A valine on a beta strand lies at the heart of this site on bacterial osmotically inducible protein C, with small alanines on one side and a glutamate and a leucine on the other. The binder is a nanobody. Every structure and binding effect described here is predicted by computation, not measured in a laboratory.

Target sequence: MQPIRVTLQEGMHFLGELDGFGIHIDADESVGGKNKGPRPKGLSLISLAGCTAMDVISILRKMKVEPEEFYVDVAAVELTDQHPKVFKKILLKYYLKGTDVPRKKVEKAVELSQTRYCGVTAMLEHSAEIDYEIVIEEV

Starting nanobody: QVQLQESGGGLVEAGGSLRLSCLGSGLNFRYATLGWFRQAPGKEREFVASIIGLIDSTNYADSVKGRFTISRDNAKNTVYLQMSSLKPEDTAVYYCAGITSGFDYVWGQGTQVTVSS

This is the structural model for those sequences.
Amino acid sequence: MQPIRVTLQEGMHFLGELDGFGIHIDADESVGGKNKGPRPKGLSLISLAGCTAMDVISILRKMKVEPEEFYVDVAAVELTDQHPKVFKKILLKYYLKGTDVPRKKVEKAVELSQTRYCGVTAMLEHSAEIDYEIVIEEV
Amino acid sequence: QVQLQESGGGLVEAGGSLRLSCLGSGLNFRYATLGWFRQAPGKEREFVASIIGLIDSTNYADSVKGRFTISRDNAKNTVYLQMSSLKPEDTAVYYCAGITSGFDYVWGQGTQVTVSS
């Protein structure tokens, strides 16, 4: 099994290699980086939003729900005040748009992801409170 | 460089109201998570409220829910804390804070709020 490799390129720029995909990581320009990729901690938020988004859309399809638009916003609400700086509170916001999107089915799909299926939620909940909101808009 | 400057603190009687302002520069107020913390003498700094940029969601400590309202004006690069039904326990130095793209806090200098009984 090939391990994940993160290799220094130049300055603070790193290239992560995962399953044949490249993921660039860099520091912000204000602290000497070239901003050639996101900060590593931001990738954990992408991982969280992606994991639960994939759960939710999969569950909704099994429930015969097909939104016209779907995305998940994720934000750090609160951090610890001292090192190491970790997320204390994270907010997820699920956005769906469509015709007669059934709120109860969406709520159930999100609940199943957050309490049963999302491994990233389960991992991050050891150190952070994860809350969510659901927004449904009509076409 | 990110800079935050609080104003609006002062002395107020219990049950009264006060509005704090925090003028910022170097942060994109539309997208940033901004908030207020407070520190009473001899105590650790504690979370009061936050407002999350693009999502526009607000969060409050249990001790201030229903009494405090956080809001922002992106055109003025300002975040506000409207405080009502003030109690002596609310006496503290109030700090404006923002979460940077590096996922670290930037802090203002603080403004004193004193609630007399």
């Amino acid at each position: 099994m090939q391990p994940i490799r993160v290799t220094l390129q130049e300055g603070m720029h790193f290239l992560g290699e995962l399953d044949g995909f490249g993921i660039h990581i860099d520091a912000d320009e204000s602290v000497g980086g070239k901003n050639k990729g996101p900060r590593p901690k931001g990738l954990s938020l992408i991982s969280l939003a992606g994991c639960t988004a994939m759960d939710v859309i999969s569950i909704l399809r099994k429930m015969k729900v097909e939104p016209e638009e779907f995305y998940v916003d994720v934000a750090a609400v609160e951090l610890t005040d001292q090192h190491p700086k970790v997320f204390k509170k994270i907010l997820l916001k699920y956005y769906l748009k469509g015709t007669d999107v059934p709120r109860k089915k969406v709520e159930k799909a999100v609940e199943l992801s957050q309490t049963r299926y999302c491994g990233v939620t389960a991992m991050l909940e050891h150190s952070a409170e994860i809350d969510y909101e659901i927004v449904i808009e009509e076409v | 460089q990110v800079q935050l400057q609080e104003s609006g603190g002062g002395l107020v009687e219990a049950g009264g109201s006060l509005r704090l302002s925090c003028l910022g520069s170097g942060l994109n107020f539309r997208y940033a998570t901004l908030g207020w913390f407070r520190q009473a003498p001899g105590k650790e700094r504690e979370f009061v409220a936050s407002i999350i940029g693009l999502i526009d969601s607000t969060n409050y400590a249990d001790s201030v829910k229903g009494r405090f309202t956080i809001s922002r004006d992106n055109a003025k690069n300002t975040v506000y804390l409207q405080m009502s039904s003030l109690k002596p326990e609310d006496t503290a130095v109030y700090y404006c804070a923002g979460i940077t793209s590096g996922f670290d806090y930037v802090w203002g200098q603080g403004t004193q709020v004193t609630v007399s009984s």

Residues are numbered sequentially along each chain, not by an antibody scheme. At the start, that valine, target V77, touches binder T33 in CDR1 and I52 and N59 in CDR2, while F103 in CDR3 rests against a target helix at K41, G42 and L45. All mutations are in the binder. Each variant is made from and compared with the baseline, the best design so far.

Q: In CDR2, N59 rests against target V77. What is the effect of N59Y on predicted affinity?

A: Predicted affinity increases, and N59Y joins the baseline. The tyrosine still touches target V77 and also reaches K89 and L91, while binder I55 picks up target L91. The larger ring probably covers nonpolar surface that asparagine cannot reach.

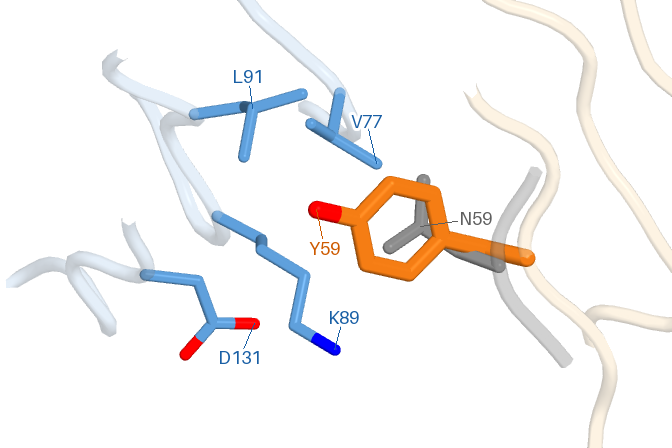
N59Y beside target V77, K89 and L91, with the old side chain in gray, the new one in orange and target residues in blue. These views use one predicted model apiece and draw its polar contacts as dashes; the text counts only contacts that most of the models share.

Q: In CDR3, S101 only grazes target D28 and R39, while Y105 lies against target L79 and hydrogen-bonds to its backbone. Up, down or flat: how does S101K+Y105Q affect predicted binding?

A: Up, by a large predicted margin, and both mutations are kept. K101 forms a salt bridge with target D28, and Q105 retains both interactions with target L79. The nanobody also settles differently, bringing framework F37 against target E78 and framework R45 into a salt bridge with it, though close to the like charge of target K88. Binder T33 loses its hydrogen bond to the backbone of target A76. The new charge pairs and the repositioning may both help, but this variant cannot divide the credit between its mutations.

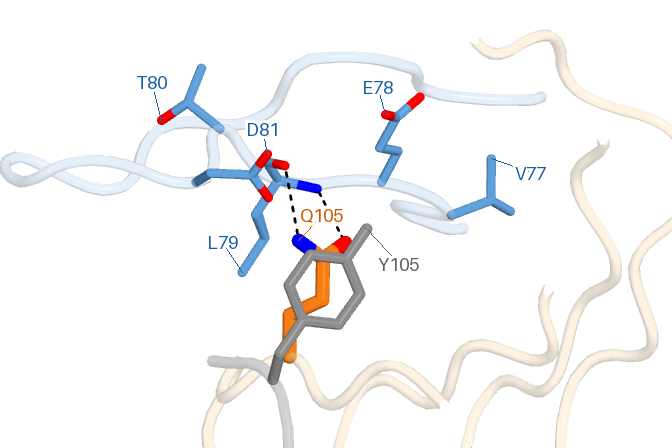
Y105Q beside the target stretch from V77 to D81.

Q: In CDR2, S50 touches target V77. Does predicted binding rise after S50D?

A: No, it is predicted to fall, so S50 stays. The aspartate still touches target V77. Binder Q105 gains a hydrogen bond to that valine's backbone but stops packing against target L79, and binder W107 loses a hydrogen bond to target D81. A likely cost is holding a negative charge against a nonpolar side chain that cannot replace its water.

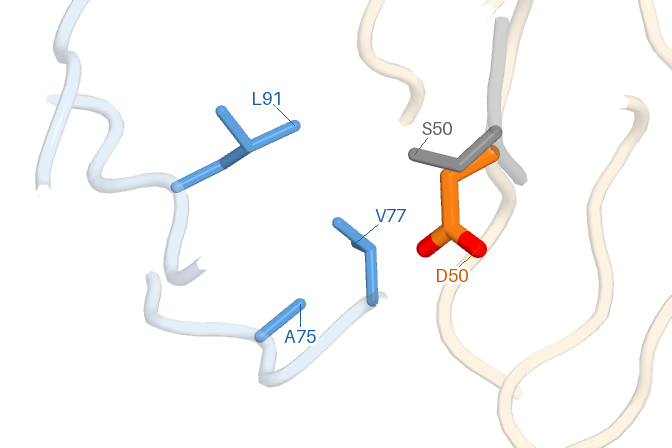
S50D with target A75, V77 and L91.

Q: Binder Q105 lies against target L79 and hydrogen-bonds to its backbone. Is Q105V predicted to be a poorer binder than the baseline?

A: Yes, a far poorer one in the model, and it is set aside. Valine makes only glancing contact with target L79, and the hydrogen bond is gone. Target E78 also loses its salt bridge with binder R45 and its contact with binder I99. A short, branched, nonpolar side chain seems ill suited to holding this stretch of backbone.

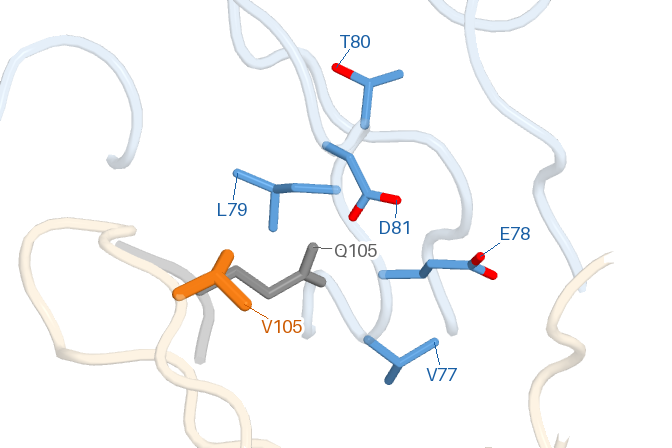
Q105V with target E78, L79 and D81.

Q: In CDR2, I52 touches target A75, and in CDR3, G102 just brushes target R39. What does I52W+G102E do to predicted affinity?

A: Predicted affinity increases, and both mutations enter the baseline. W52 spreads across target D73, V74, A75, L91 and K93. E102 lies against target R39 and forms a salt bridge with it, despite the nearby negative charge of target D28. Binder Y59 now also touches target Y132 and hydrogen-bonds to its backbone. A broad ring spanning neighboring strands and a new charge pair are both plausible sources of the gain.

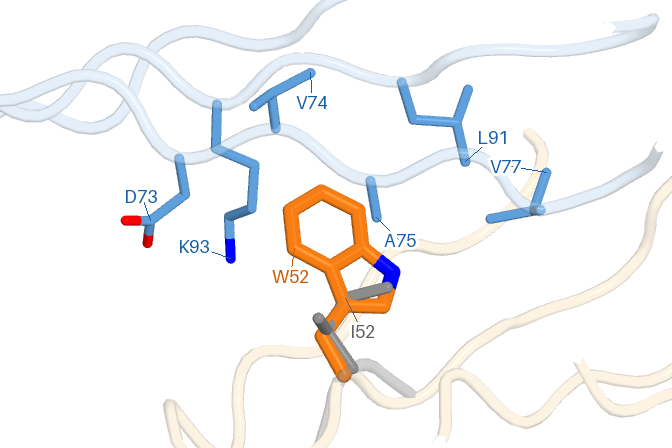
I52W with target D73, V74, A75, L91 and K93.

Q: Binder Y59 now contacts target L91, K93, Y132 and E133, with a hydrogen bond to the Y132 backbone, and binder E102 pairs with target R39. Does Y59R+E102D send predicted binding up, send it down or leave it flat?

A: Predicted binding goes sharply down, and the baseline stands. R59 touches target L91 and E133 but loses K93 and Y132, while binder W52 also loses target K93. D102 keeps the salt bridge to target R39 without packing against it. The missing tyrosine contacts are a likely cause, though the shorter acid could contribute.

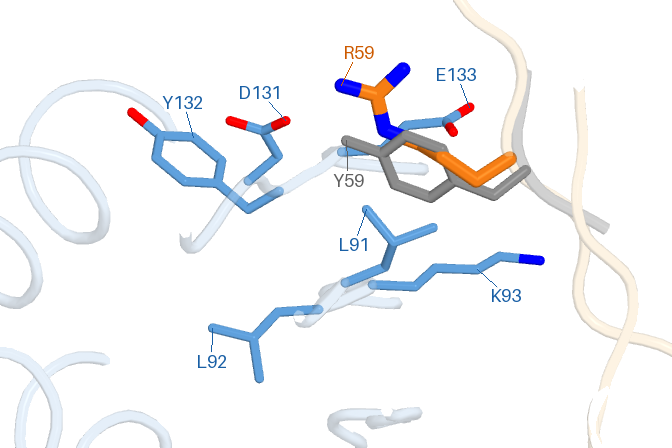
Y59R with target L91, K93, Y132 and E133.

Q: Binder Y59 bonds to the backbone of target Y132. Binder Q105 now touches target E78 and L79, with hydrogen bonds to the L79 backbone and to D81. Does predicted binding rise after Y59N+Q105E?

A: No, it falls steeply in the prediction, and neither mutation is kept. N59 reaches only target L91 and E133. E105 retains the interactions with target L79, but puts a negative charge near target D81 where there was a hydrogen bond. Reduced coverage and charge repulsion may both be at work.

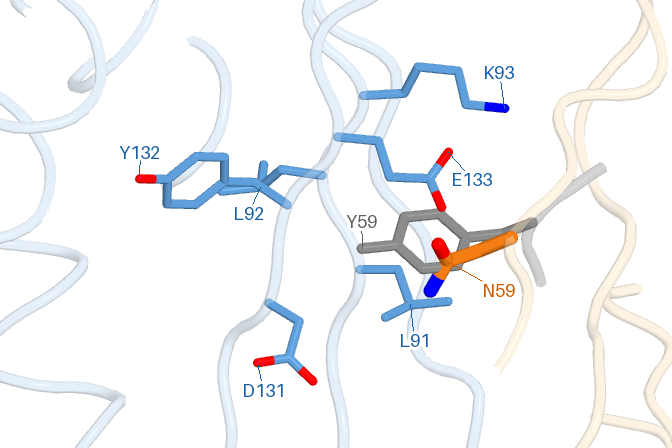
Y59N with target L91, K93, Y132 and E133.

Q: In CDR1, T33 sits against target V77. Is T33M expected to bind more poorly than the baseline?

A: Yes, it is a poorer predicted binder, so T33 remains. Methionine touches target A75 as well as V77, but binder F37, I99 and W107 lose contact with target V77, A76 and E78, respectively. The longer side chain may gain its own contact by nudging its neighbors off the strand.

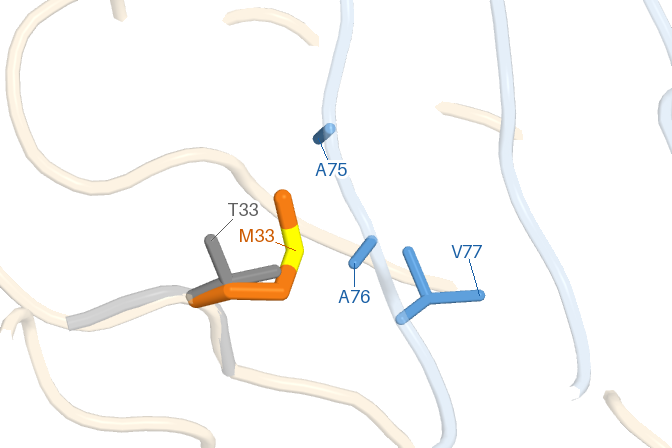
T33M with target A75, A76 and V77.

Q: In CDR3, E102 forms a salt bridge with target R39, and F103 nestles among target R39, K41, G42, L45 and F87. What is the effect of E102D+F103Y on predicted affinity?

A: There is no discernible effect on predicted affinity, and the baseline is unchanged. D102 keeps the salt bridge, and Y103 meets the same residues as phenylalanine. Both changes preserve the basic chemistry and appear tolerated. Unless they offset each other, this points to Y59R as the main problem in Y59R+E102D.

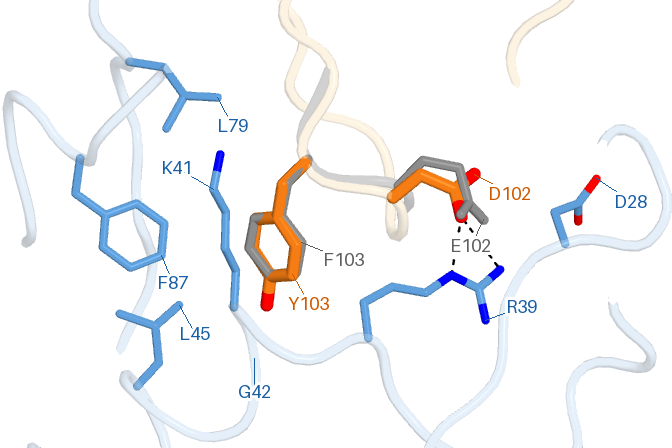
E102D+F103Y with target D28, R39, K41, G42, L45 and F87.

Q: Binder Y59 lies over target L91, K93, Y132 and E133, while I99 in CDR3 runs along target A76, V77, E78 and L79. Up, down or flat: where does Y59W+I99R take predicted binding?

A: Far down in the model, so the variant is dropped. W59 reaches target D131 but gives up K93 and the hydrogen bond to Y132. R99 bonds to the backbone of target A76 and still touches L79, but leaves V77 and E78. Binder W52 also slips off target D73 and V74. Either larger residue could be disturbing the fit along the strands.

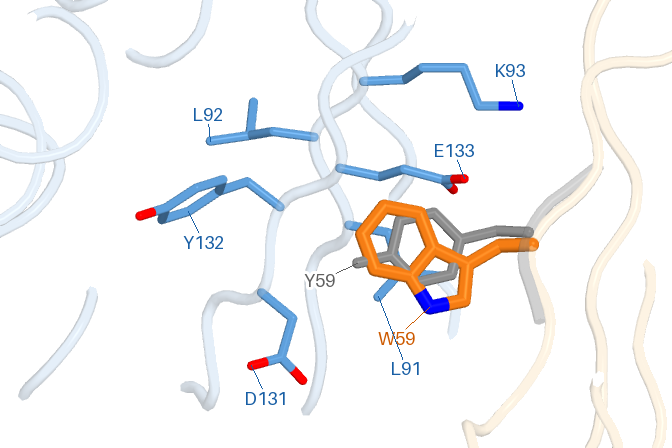
Y59W with target L91, K93, D131, Y132 and E133.

Q: Binder Q105 touches target E78 and L79 and hydrogen-bonds to both D81 and the L79 backbone. Does computed binding rise after Q105Y, which restores the starting residue?

A: No, computed binding falls a long way, and Q105 stays. Tyrosine keeps the interactions with target L79 but loses E78 and D81, and framework F37 and F47 both come away from target V77. The backbone bond alone is evidently not enough, and glutamine's slimmer amide may let the framework sit closer. This single mutation shows that Q105 matters in the present baseline and suggests that it contributes to the gain from S101K+Y105Q.

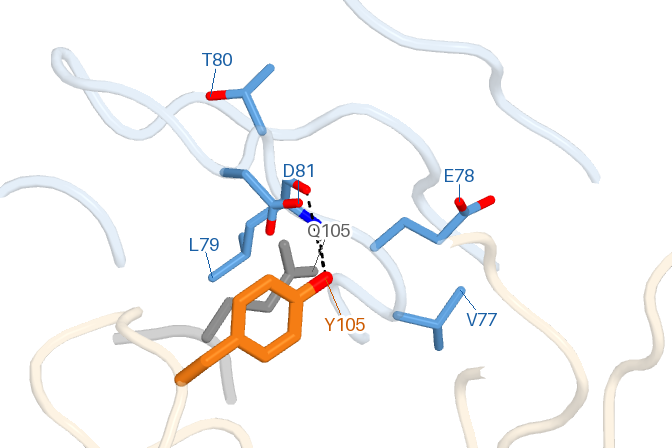
Q105Y beside the target stretch from V77 to D81.

Q: Binder T33 touches target V77, and binder W52 covers target D73, V74, A75, L91 and K93. Is T33Y+W52I a poorer predicted binder than the baseline?

A: Yes, it is predicted to be much poorer and is not carried forward. Y33 and I52 each touch only target A75, and binder Y59 loses its hydrogen bond to target Y132. Removing the broad tryptophan is probably costly, but extra bulk at position 33 may hurt too, as T33M suggests.

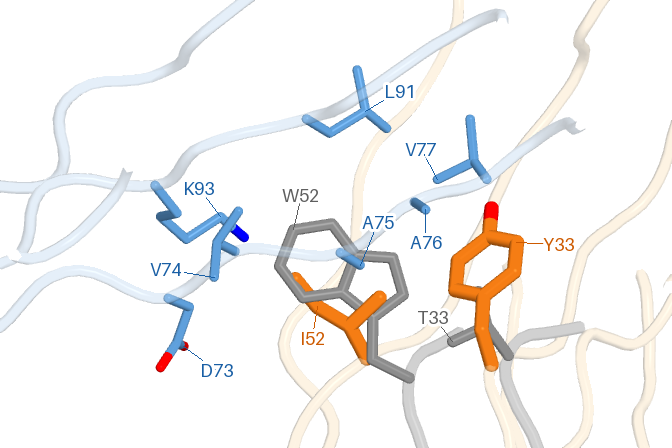
T33Y+W52I with target D73, A75, V77, L91 and K93.

Q: Binder Y59 bonds to the backbone of target Y132, and binder I99 lines the target strand from A76 to L79. What effect does Y59M+I99D have on modelled affinity?

A: Modelled affinity decreases greatly, and the baseline holds. M59 contacts target L91, D131, Y132 and E133 without the hydrogen bond, while D99 scarcely reaches target A76. Binder K101 and E102 gain polar interactions with target D28, but these apparently cannot make up for the losses along the strands.

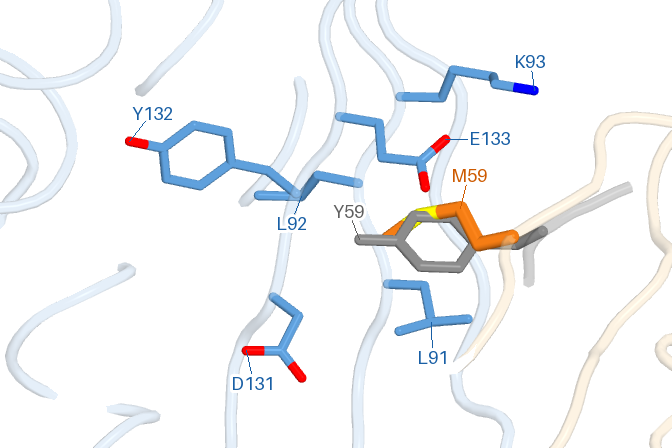
Y59M with target L91, D131, Y132 and E133.

Q: Binder Y59 contacts target L91, K93, Y132 and E133, and binder E102 pairs with target R39 close to target D28. Is predicted binding up, down or flat with Y59H+E102Y?

A: Down, with a large predicted loss, so neither mutation is adopted. H59 keeps only target L91 and E133. Y102 touches target D28 and R39 and hydrogen-bonds to D28, removing the charge repulsion but also the salt bridge. Histidine's shorter reach, the lost charge pair or both may explain the result.

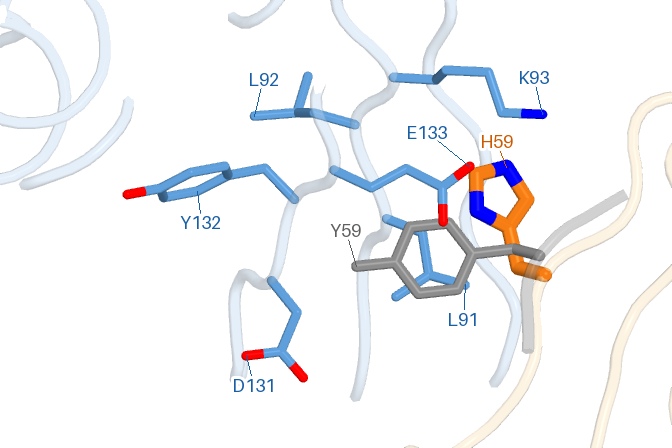
Y59H with target L91, K93, Y132 and E133.

Q: Binder I99 lies along target A76 to L79, and binder E102 makes its salt bridge with target R39. Does predicted binding rise after I99Y+E102L?

A: No, it is predicted to fall heavily, and the baseline is retained. Y99 touches target A76 and L79 but not V77 or E78. L102 leaves target R39 for a contact with V31. The ring may follow the strand less closely than isoleucine does, and leucine cannot pair with a charge, though their separate costs are unknown.

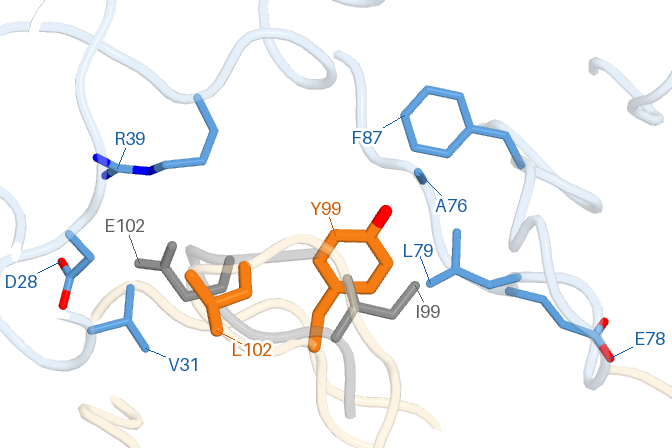
I99Y+E102L with target V31, R39, A76, E78 and L79.

The best design overall is I52W+N59Y+S101K+G102E+Y105Q. It is predicted to bind far better than the starting nanobody, and its interface is modelled with confidence.

Final sequence: QVQLQESGGGLVEAGGSLRLSCLGSGLNFRYATLGWFRQAPGKEREFVASIWGLIDSTYYADSVKGRFTISRDNAKNTVYLQMSSLKPEDTAVYYCAGITKEFDQVWGQGTQVTVSS

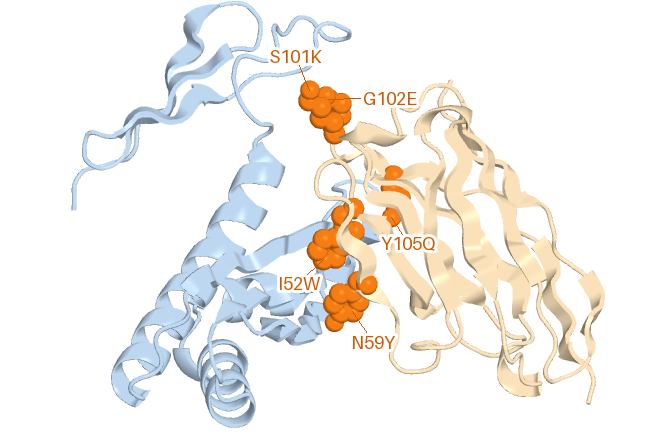
The whole final complex, with the target in pale blue, the binder in pale orange and the side chains that differ from the start as orange spheres.

The predictions favor a binder that covers the target's strands closely and adds well-placed hydrogen bonds. The clearest cases, each backed by a single mutation, are binder positions 59 and 105. Position 59 is best served by tyrosine, which covers target L91 and K93 and bonds to the Y132 backbone. Every variant replacing it fares far worse, although each carries a second mutation. Position 105 favors glutamine, which bonds to target D81 and the L79 backbone, over valine or tyrosine.

Paired mutations give less direct support for a broad tryptophan at binder position 52, a nonpolar isoleucine at 99 and an acid at 102 facing target R39. Either phenylalanine or tyrosine appears to suit position 103 against the target helix. The value of binder K101 is uncertain, since in the final model it lacks its salt bridge to target D28 and sits near the like charge of target R39.

The predictions argue against an acid at binder position 50 and extra bulk at 33, and more tentatively against a charge or a ring at 99 and an acid at 105. Around target V77, they favor compact, uncharged side chains that leave room for framework F37 and F47 to close on the valine.